Antibody Variants Against an ArsR Family Regulator

The target was an ArsR family transcriptional regulator from a Candidatus Lokiarchaeota archaeon.

Target sequence: MAQIEQNYQDTIIESDGSRTVIVSGKSVEGVASALKSETRREIIRILRKEPLDVSRLAAELKQTEANVSAQIQQLQKVGLVKSRYEPGGHGVRKICEVNVDRIVIELE

Starting antibody Fv, with heavy (H:) and light (L:) chains each numbered sequentially: VH: EVQLQQSGPELEKPGASVKISCKASGYTFTDYNINWVKQSNGKSLEWIGNIYPEFGHTSYNQKFKGRATLTVDKSSSTAYMQLKSLTSEDSAVYYCARHDLDLDSIDYWGQGTTLTVSS VL: DIQMTQSPASLSASVGETVTITCRASKNIRSYLAWYQQKQGKSPQLLVYNANRLFEGVPSRFSGSGSGTQFSLKINSLQPEDFGSYYCQHNFDDPPTFGGGTKLEIK

The two are predicted to dock like this:
């Protein structure tokens, strides 16, 4: 199973079950760039409602699994999506989730 | 510079199979999807399918499902399309093409591979 | 599948003229539309993405417009190197599909 590397450099604050990621410095460009895509923003909105594997997420977006998988990878590289792999009926399932409620960009 | 170099022309008989290669260079191969597109009669463009090289996830146009197989070799940055059970209607030019997620578009195309299927 | 209808199928024009090619989608695809140019004997090349964004290196005489179901590609001050075929493509949902093409010929 391939490990999904979390590569954001910013502070996560958790208060009353709500998670805020505070983004500053070098991470701002990556996070901002990831959020520019309407497709990536829609993926975040869907996954905040419930974790989904790539196949179900692709069906929800009416997009190819290849496209959705690649978009998820972009979000994982900046820490906005977490993934885990588990056995499925046909190979390995990638379960994607968003556990961040707010993103705060600090202008330093 | 981004380049997609495809294998050379193919001449086949009906019922045979063909495997076309697409060697990518000038970028990180696993960061972009590869699409395959058929061009018939120098005009009509049809999407065959795509593949995400990092994990090998594929999707296929229903017209080609079961006959086309897309694979990659990450170590050589090469994508492959195999098409089996060939008929004369498969005579066409086949392209590999890189999809840029930020553009939501194909940004670079290979030079194309001509397939001729005749008895 | 979303049907992409291009018009005209062919077009004759002189160098220096301004031409417009249109593309209609059978359903709302927002701005998920690209334009490609294919010169005789060559592979397609990206001109416009997201309906109205010019790809790097493409001359500013090209411009895209539209959203929803109606889209246009405009070429101002046509140059000799602009003759060839033009295709629209949506990437709104699976499968992506192409328009039937517009062949632009010298008058």
């Amino acid at each position: 199973m391939a490990q999904i590397e979390q590569n954001y450099q910013d502070t996560i604050i958790e208060s009353d079950g709500s998670r805020t990621v505070i983004v500053s410095g070098k991470s701002v460009e990556g996070v901002a760039s990831a959020l520019k895509s309407e497709t990536r923003r829609e993926i975040i909105r869907i996954l905040r409602k419930e974790p989904l594997d790539v196949s179900r997420l692709a069906a929800e977006l009416k997009q190819t699994e290849a496209n959705v998988s690649a978009q998820i990878q972009q979000l994982q590289k900046v820490g906005l999506v977490k993934s885990r792999y588990e056995p499925g009926g046909h190979g390995v399932r990638k379960i994607c989730e968003v556990n961040v409620d707010r993103i705060v960009i600090e202008l330093e | 510079e981004v380049q997609l170099q495809q294998s050379g022309p193919e001449l086949e008989k009906p019922g045979a199979s063909v495997k076309i290669s697409c060697k990518a260079s000038g970028y990180t191969f696993t960061d972009y999807n590869i699409n395959w597109v058929k061009q018939s009669n120098g005009k009509s463009l049809e999407w065959i399918g795509n593949i995400y090289p990092e994990f090998g996830h594929t999707s296929y146009n229903q017209k080609f499902k079961g006959r086309a197989t897309l694979t990659v070799d990450k170590s050589s940055s090469t994508a492959y399309m195999q098409l089996k059970s060939l008929t004369s209607e498969d005579s066409a030019v086949y392209y590999c093409a890189r999809h840029d997620l930020d553009l939501d578009s194909i940004d670079y195309w290979g030079q194309g591979t001509t397939l001729t299927v005749s008895s | 599948d979303i049907q992409m209808t291009q018009s005209p199928a062919s077009l004759s024009a002189s160098v220096g003229e301004t031409v417009t090619i249109t593309c209609r989608a059978s359903k709302n695809i927002r701005s998920y539309l690209a334009w490609y140019q294919q010169k005789q004997g060559k592979s397609p090349q990206l001109l416009v993405y997201n309906a109205n964004r010019l790809f790097e290196g493409v001359p500013s005489r090209f411009s895209g417009s539209g959203s929803g179901t109606q889209f246009s590609l405009k070429i101002n001050s046509l140059q000799p190197e602009d003759f060839g075929s033009y295709y629209c493509q949506h990437n709104f949902d699976d499968p992506p599909t192409f328009g039937g093409g517009t062949k632009l010929e010298i008058k």

All structures and binding effects described here came from computation, not measurement.

1. H:D102S + L:R30H replaced two charged residues. H:Asp102 in CDR-H3 had formed a salt bridge with target Arg40, and L:Arg30 in CDR-L1 another with target Glu38. The mutant's predicted affinity decreased sharply, and no reliable pose emerged. Serine is uncharged and histidine mostly so, which suggested that one or both ion pairs mattered. The starting design remained the reference.

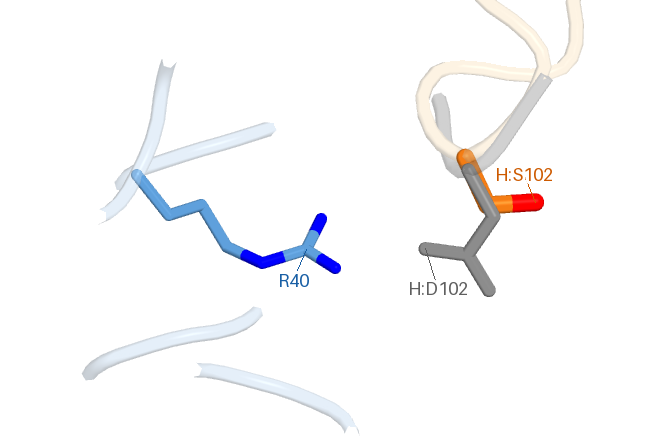
H:D102S beside target Arg40, with the old side chain gray, the new one orange and target residues blue. In every panel, a dashed line is a polar contact in that particular model; the text goes by what most predictions agree on, which may be fewer bonds.

2. H:F55W + H:S59I altered CDR-H2. H:Phe55 had grazed target Ser69, Gln73 and Lys94, while H:Ser59 had lain against Thr64 and hydrogen-bonded to the Glu65 backbone. In the model, this mutant engaged the target far less strongly than the reference did. It could not be placed with confidence. Both side chains were bulkier and isoleucine lacks a hydroxyl, so crowding or a lost hydrogen bond may have been responsible.

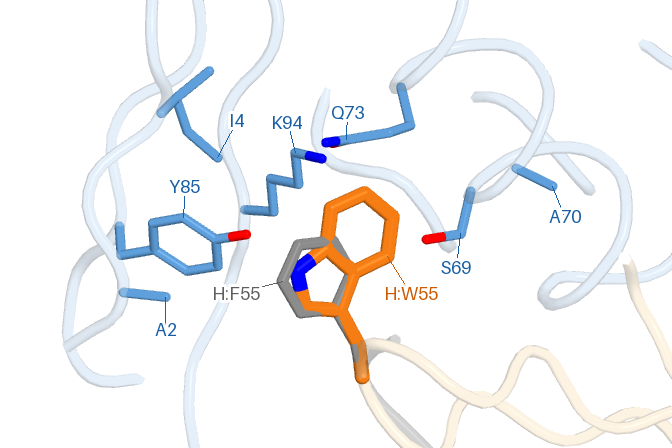
H:F55W with target Ser69, Gln73, Tyr85 and Lys94.

3. H:D104G + L:Y32F changed H:Asp104, which had brushed target Thr39 and Gln71, and L:Tyr32, a hydrogen-bond partner of Thr39. Predicted binding went down steeply, leaving the pose uncertain. Phenylalanine lacks the tyrosine hydroxyl, and glycine may have loosened CDR-H3. Together they stripped away polar groups facing Thr39, a plausible cause.

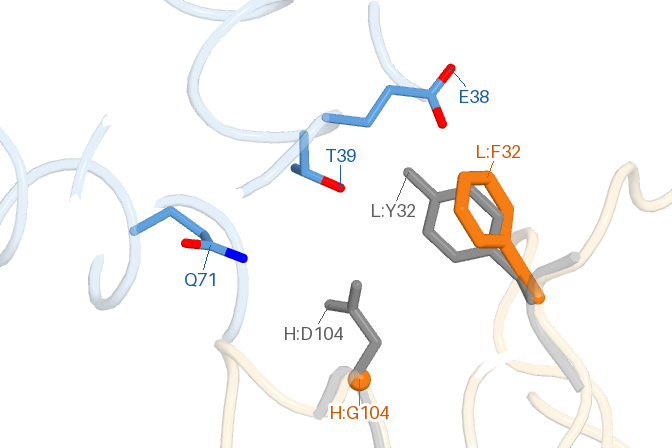
L:Y32F and H:D104G with target Glu38, Thr39 and Gln71.

4. H:N50L + L:R30L put leucine in place of H:Asn50, which had packed against and hydrogen-bonded to target Thr64, and of L:Arg30, the partner of Glu38. Introducing the pair greatly lowered the computed affinity. H:Leu50 rested on Ala66, and L:Leu30 made no lasting contact. H:Asp104 gained a hydrogen bond to Thr39, but H:Trp47, H:Ser59 and L:Phe92 lost contacts along target Gln63 to Glu65. Nonpolar side chains apparently could not stand in for one or both polar residues.

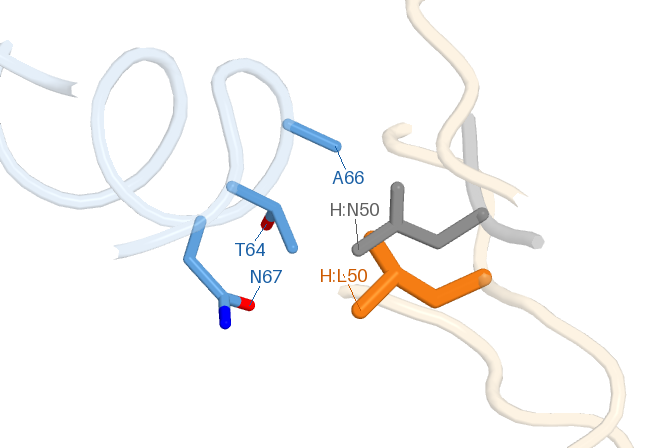
H:N50L with target Thr64, Ala66 and Asn67.

5. H:L101W + L:Y32N replaced H:Leu101, which had sat against Ala70 and Gln71 of a target helix, and L:Tyr32, which had bonded to Thr39. The mutant was predicted to be a much poorer binder than the reference, with no dependable pose. Tryptophan may have been too large to lie against the helix, and asparagine too short to reach Thr39.

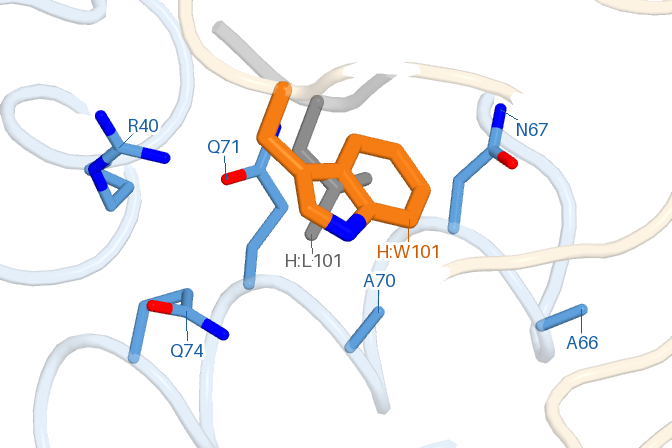
H:L101W with target Asn67, Ala70, Gln71 and Gln74.

6. H:H99D + L:D94H changed H:His99, in slight contact with target Asn67, and L:Asp94 in CDR-L3, which had packed against Gln63 and Thr64 and shared a backbone hydrogen bond with Lys62. Modelled affinity probably stayed level with the reference, which was retained. H:Asp99 still only skimmed Asn67, and L:His94 kept the backbone bond and Thr64 but not Gln63. H:Leu101 gained contacts with Gln71 and Gln74, and H:Asp104 bonded to Thr39. A backbone bond requires no particular side chain, which may explain some of this tolerance.

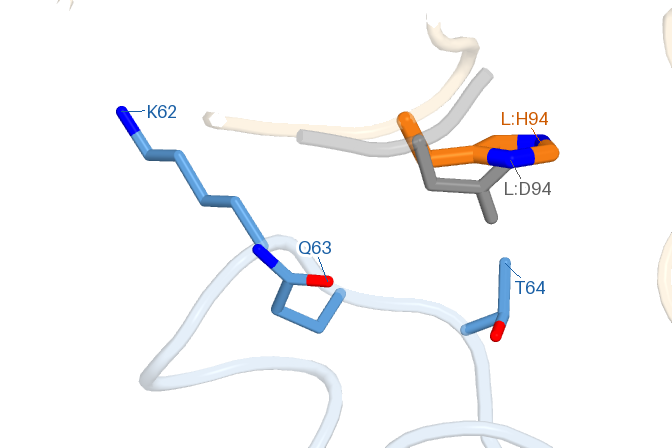
L:D94H with target Lys62, Gln63 and Thr64.

7. H:Y52F + H:L101V trimmed two residues facing the same target helix. H:Tyr52 had covered Ala66, Ser69, Ala70 and Gln73, and H:Leu101 had met Ala70 and Gln71. Predicted affinity increased, and this mutant became the reference. Both new residues kept those partners, while H:Asn50 gained packing on Ala66, and H:His57 on Val54 and Glu65. The smaller side chains perhaps let the antibody settle closer, though neither replacement was tested alone.

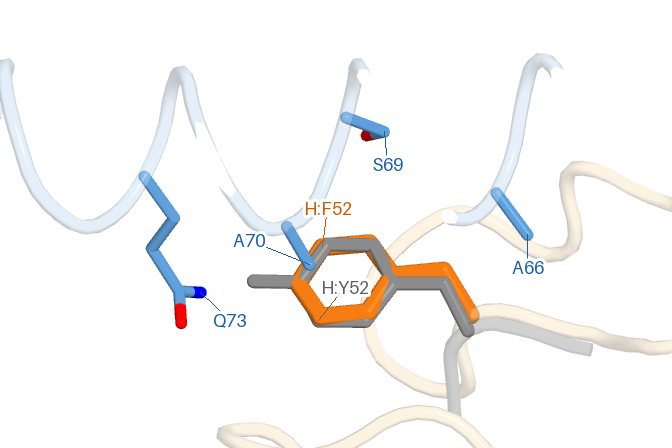
H:Y52F with target Ala66, Ser69, Ala70 and Gln73.

8. H:V101L + L:D94V restored leucine where H:Val101 had touched target Ala70 and Gln71, and replaced L:Asp94, whose backbone had bonded to Lys62. The mutant was predicted to engage the target less strongly than the reference did. H:Leu101 kept the same partners, and L:Val94 held Gln63 and Thr64 but lost the backbone bond. Contacts from H:Asn50 to Ala66, H:His57 to Val54 and L:Tyr32 to Thr39 also disappeared. Branched valine may have distorted the light-chain loop where histidine had not, or leucine may have undone the closer fit.

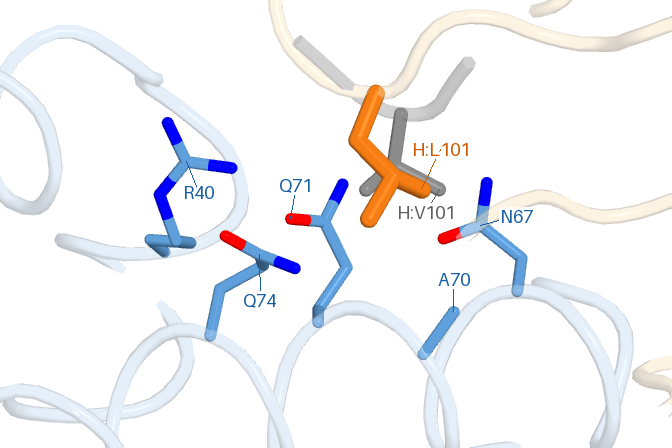
H:V101L with target Asn67, Ala70, Gln71 and Gln74.

9. H:H57K + L:Y32S removed two rings. H:His57 had packed against target Val54, Glu65 and Ser69 and hydrogen-bonded to Ser69, while L:Tyr32 had bonded to Thr39. Computed binding went down markedly. The pose shifted, with H:Lys57 only grazing Ala66 and Ser69 and L:Ser32 making no steady contact. Flexible lysine and short serine probably could not hold polar groups where the rings had held them.

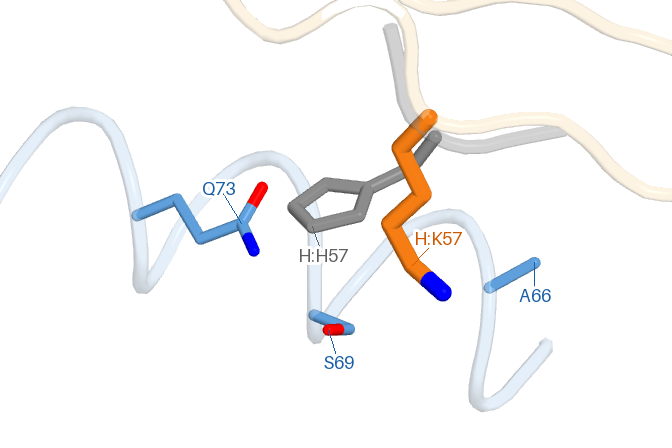
H:H57K with target Ala66, Ser69 and Gln73.

10. H:D31N + L:R30Y neutralized H:Asp31 in CDR-H1 and L:Arg30, which had formed salt bridges with target Lys77 and Glu38, respectively. These replacements lowered the predicted affinity a great deal, and no trustworthy pose was found. Asparagine nearly matches aspartate in shape, pointing to charge, but the loss of L:Arg30 had accompanied steep declines before and might have sufficed.

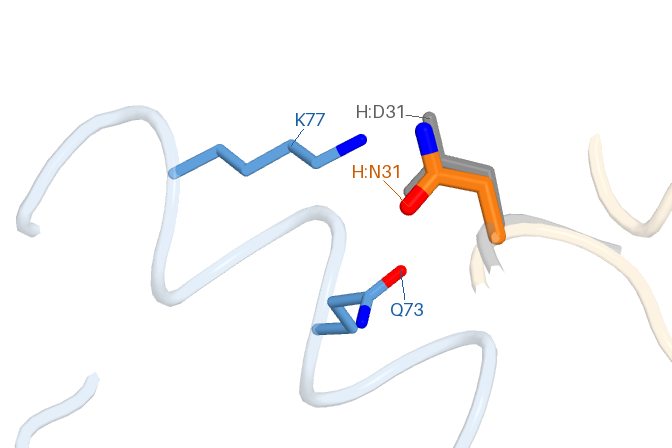
H:D31N with target Gln73 and Lys77.

11. H:F52D + L:D93Y replaced H:Phe52, which had spanned target Ala66, Ser69, Ala70 and Gln73, and L:Asp93, which had leaned on Lys62. The model indicated a far poorer binder than the reference and gave no convincing placement. Burying a carboxylate against the alanines would probably have been costly, and tyrosine also removed a negative charge beside Lys62.

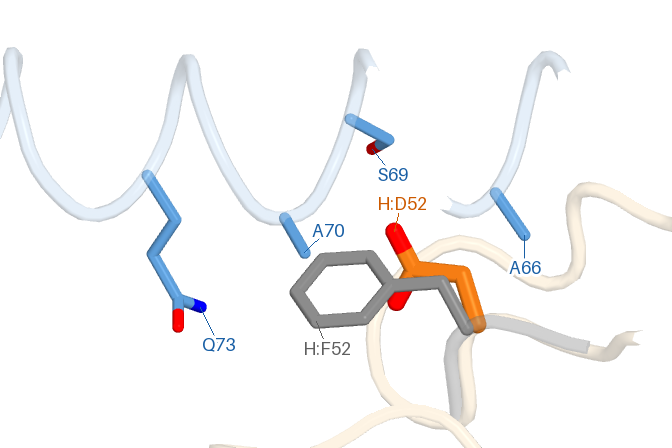
H:F52D with target Ala66, Ser69, Ala70 and Gln73.

12. H:F55L + H:D104E changed H:Phe55, by then packed against target Lys94, and H:Asp104, which had only brushed Thr39 and Gln71. Modelled affinity probably rose above that of the reference, and the mutant took its place. H:Glu104 hydrogen-bonded to both Thr39 and Gln71, whereas H:Leu55 made only light contact with Lys94. H:His57 lost its packing on Ser69, and L:Lys27 no longer lay near the like charge of Lys62. The longer reach of glutamate was a likely contributor, although it was not isolated.

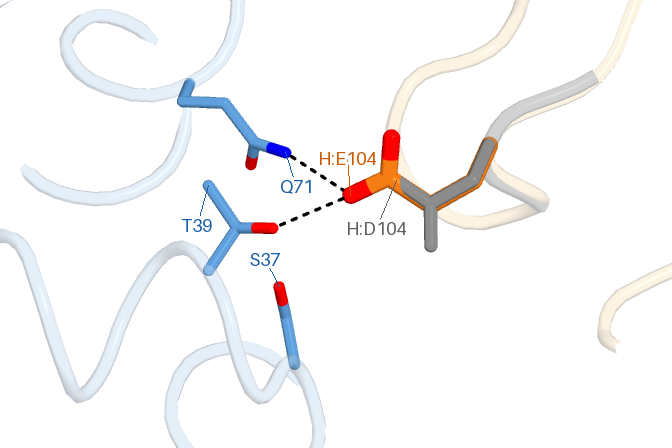
H:D104E with target Ser37, Thr39 and Gln71.

13. H:N33V + H:F52L introduced two aliphatic residues. H:Asn33 had packed on target Ala66 and hydrogen-bonded to its backbone and to Asn67, while H:Phe52 had covered Ala66, Ser69, Ala70 and Gln73. Predicted affinity was roughly maintained, and the reference stood. H:Val33 kept only the packing on Ala66, and H:Leu52 held all its partners except Gln73. H:Asn50 lost a bond to Asn67, and H:His57 regained packing on Ser69. Nonpolar contact seemed adequate around these alanines, though opposing effects could have cancelled.

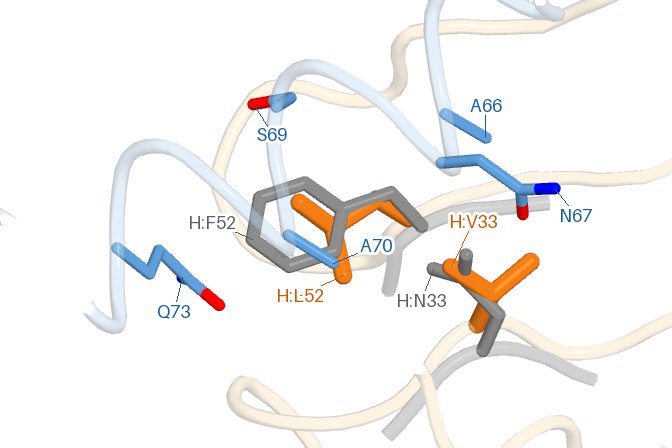
H:F52L and H:N33V with target Ala66, Asn67, Ser69, Ala70 and Gln73.

14. H:N33V + H:T58R again replaced H:Asn33, the partner of target Ala66 and Asn67, this time with H:Thr58, which had made no lasting contact. The mutant engaged the target more strongly in the model than the reference did, and succeeded it. H:Val33 packed on Ala66, and H:Arg58 just reached Glu65 and Ala66. H:Glu54 gained a salt bridge with Lys94, and H:Leu55 settled against Tyr85 and Lys94. A small adjustment of CDR-H2 may have helped, but the new residues' own contacts did not explain the gain.

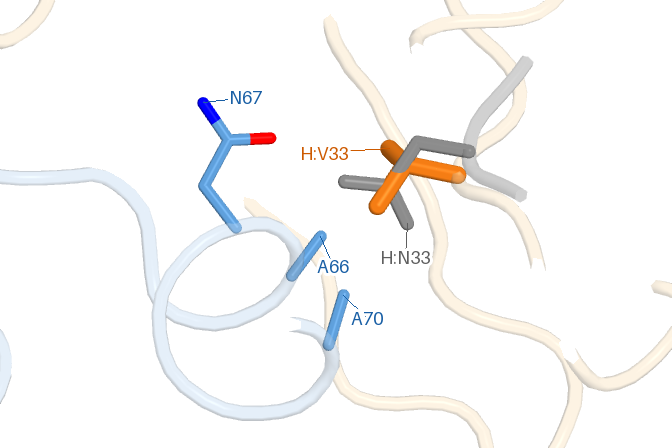
H:N33V with target Ala66, Asn67 and Ala70.

15. H:D31L + H:D102K replaced the aspartates that had paired with target Lys77 and Arg40. Predicted binding went down drastically, and the pose could not be established. Leucine offered Lys77 no countercharge, and lysine would be expected to repel Arg40, in keeping with the earlier mutants at these positions.

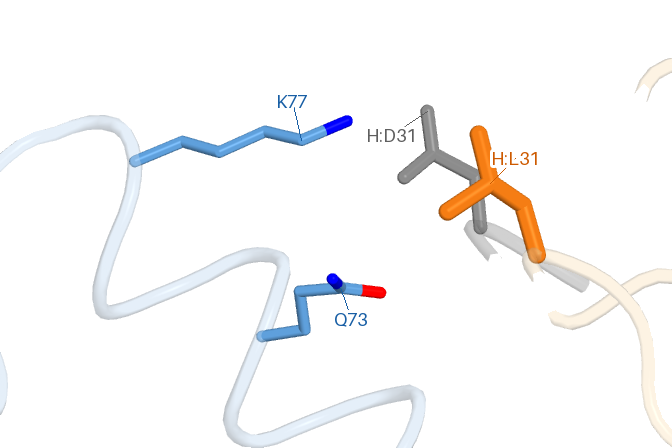
H:D31L with target Gln73 and Lys77.

16. H:H57L + H:V101L substituted leucine for H:His57, which had contacted target Val54, Glu65 and Ser69, and for H:Val101, which had met Ala70 and Gln71. Introducing them lowered the computed affinity substantially, and the reference was kept. H:Leu57 only skimmed the surface and lost the hydrogen bond to Ser69. H:Leu101 added Gln74 and H:Asp102 touched Lys36, but contacts from H:Asn50 to Ala66, H:Glu54 to Lys94 and H:Leu55 to Tyr85 vanished. Loss of the histidine probably unsettled CDR-H2, perhaps aggravated by the extra bulk at H:101.

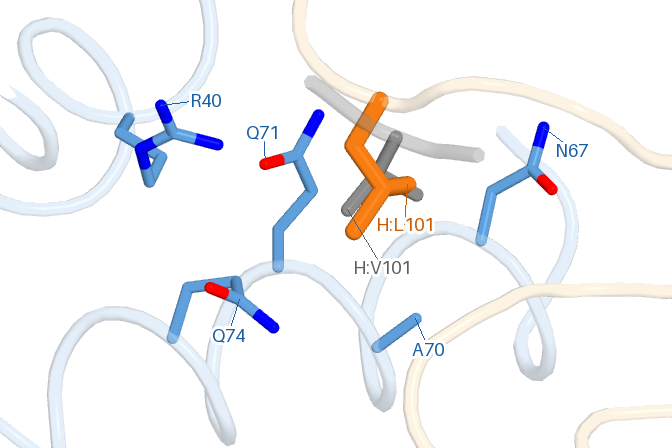
H:V101L with target Asn67, Ala70, Gln71 and Gln74.

The best design overall was mutant 14, which carried H:N33V + H:Y52F + H:F55L + H:T58R + H:L101V + H:D104E. It had a confidently modelled interface and was predicted to bind far better than the starting design.

Final sequence: VH: EVQLQQSGPELEKPGASVKISCKASGYTFTDYVINWVKQSNGKSLEWIGNIFPELGHRSYNQKFKGRATLTVDKSSSTAYMQLKSLTSEDSAVYYCARHDVDLESIDYWGQGTTLTVSS VL: DIQMTQSPASLSASVGETVTITCRASKNIRSYLAWYQQKQGKSPQLLVYNANRLFEGVPSRFSGSGSGTQFSLKINSLQPEDFGSYYCQHNFDDPPTFGGGTKLEIK

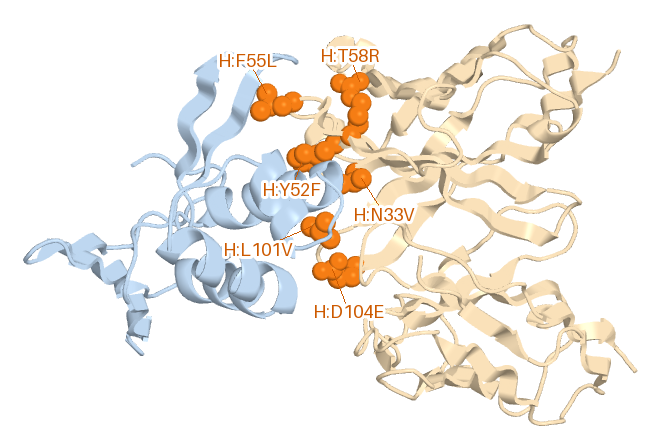
The final complex, with the target pale blue, the binder pale orange and side chains differing from the start shown as orange spheres.

Because replacements came in pairs, the preferences at single positions were inferences. The predictions favored modest nonpolar side chains against the target helix bearing Ala66 and Ala70: valine at H:33 and H:101, and phenylalanine at H:52, where leucine appeared tolerable. Around this patch they favored complementary charges, with H:Asp31 facing Lys77, H:Asp102 facing Arg40, H:Glu54 facing Lys94 and L:Arg30 facing Glu38. H:Leu55 added packing against Tyr85 and Lys94.

They also favored polar groups with suitable reach: H:Asn50 for Thr64 and Asn67, H:His57 for Ser69, H:Ser59 for the Glu65 backbone, L:Tyr32 for Thr39, and H:Glu104 for Thr39 and Gln71. H:Trp47 and light-chain residues 92 to 94 held the target loop from Lys62 to Thr64, partly through backbone bonds. The changes to avoid, by these predictions, were neutralizing or reversing the salt bridges, replacing L:Tyr32 or H:His57, placing a charge at H:52, and adding hydrophobic bulk at H:50, H:55, H:59 or H:101.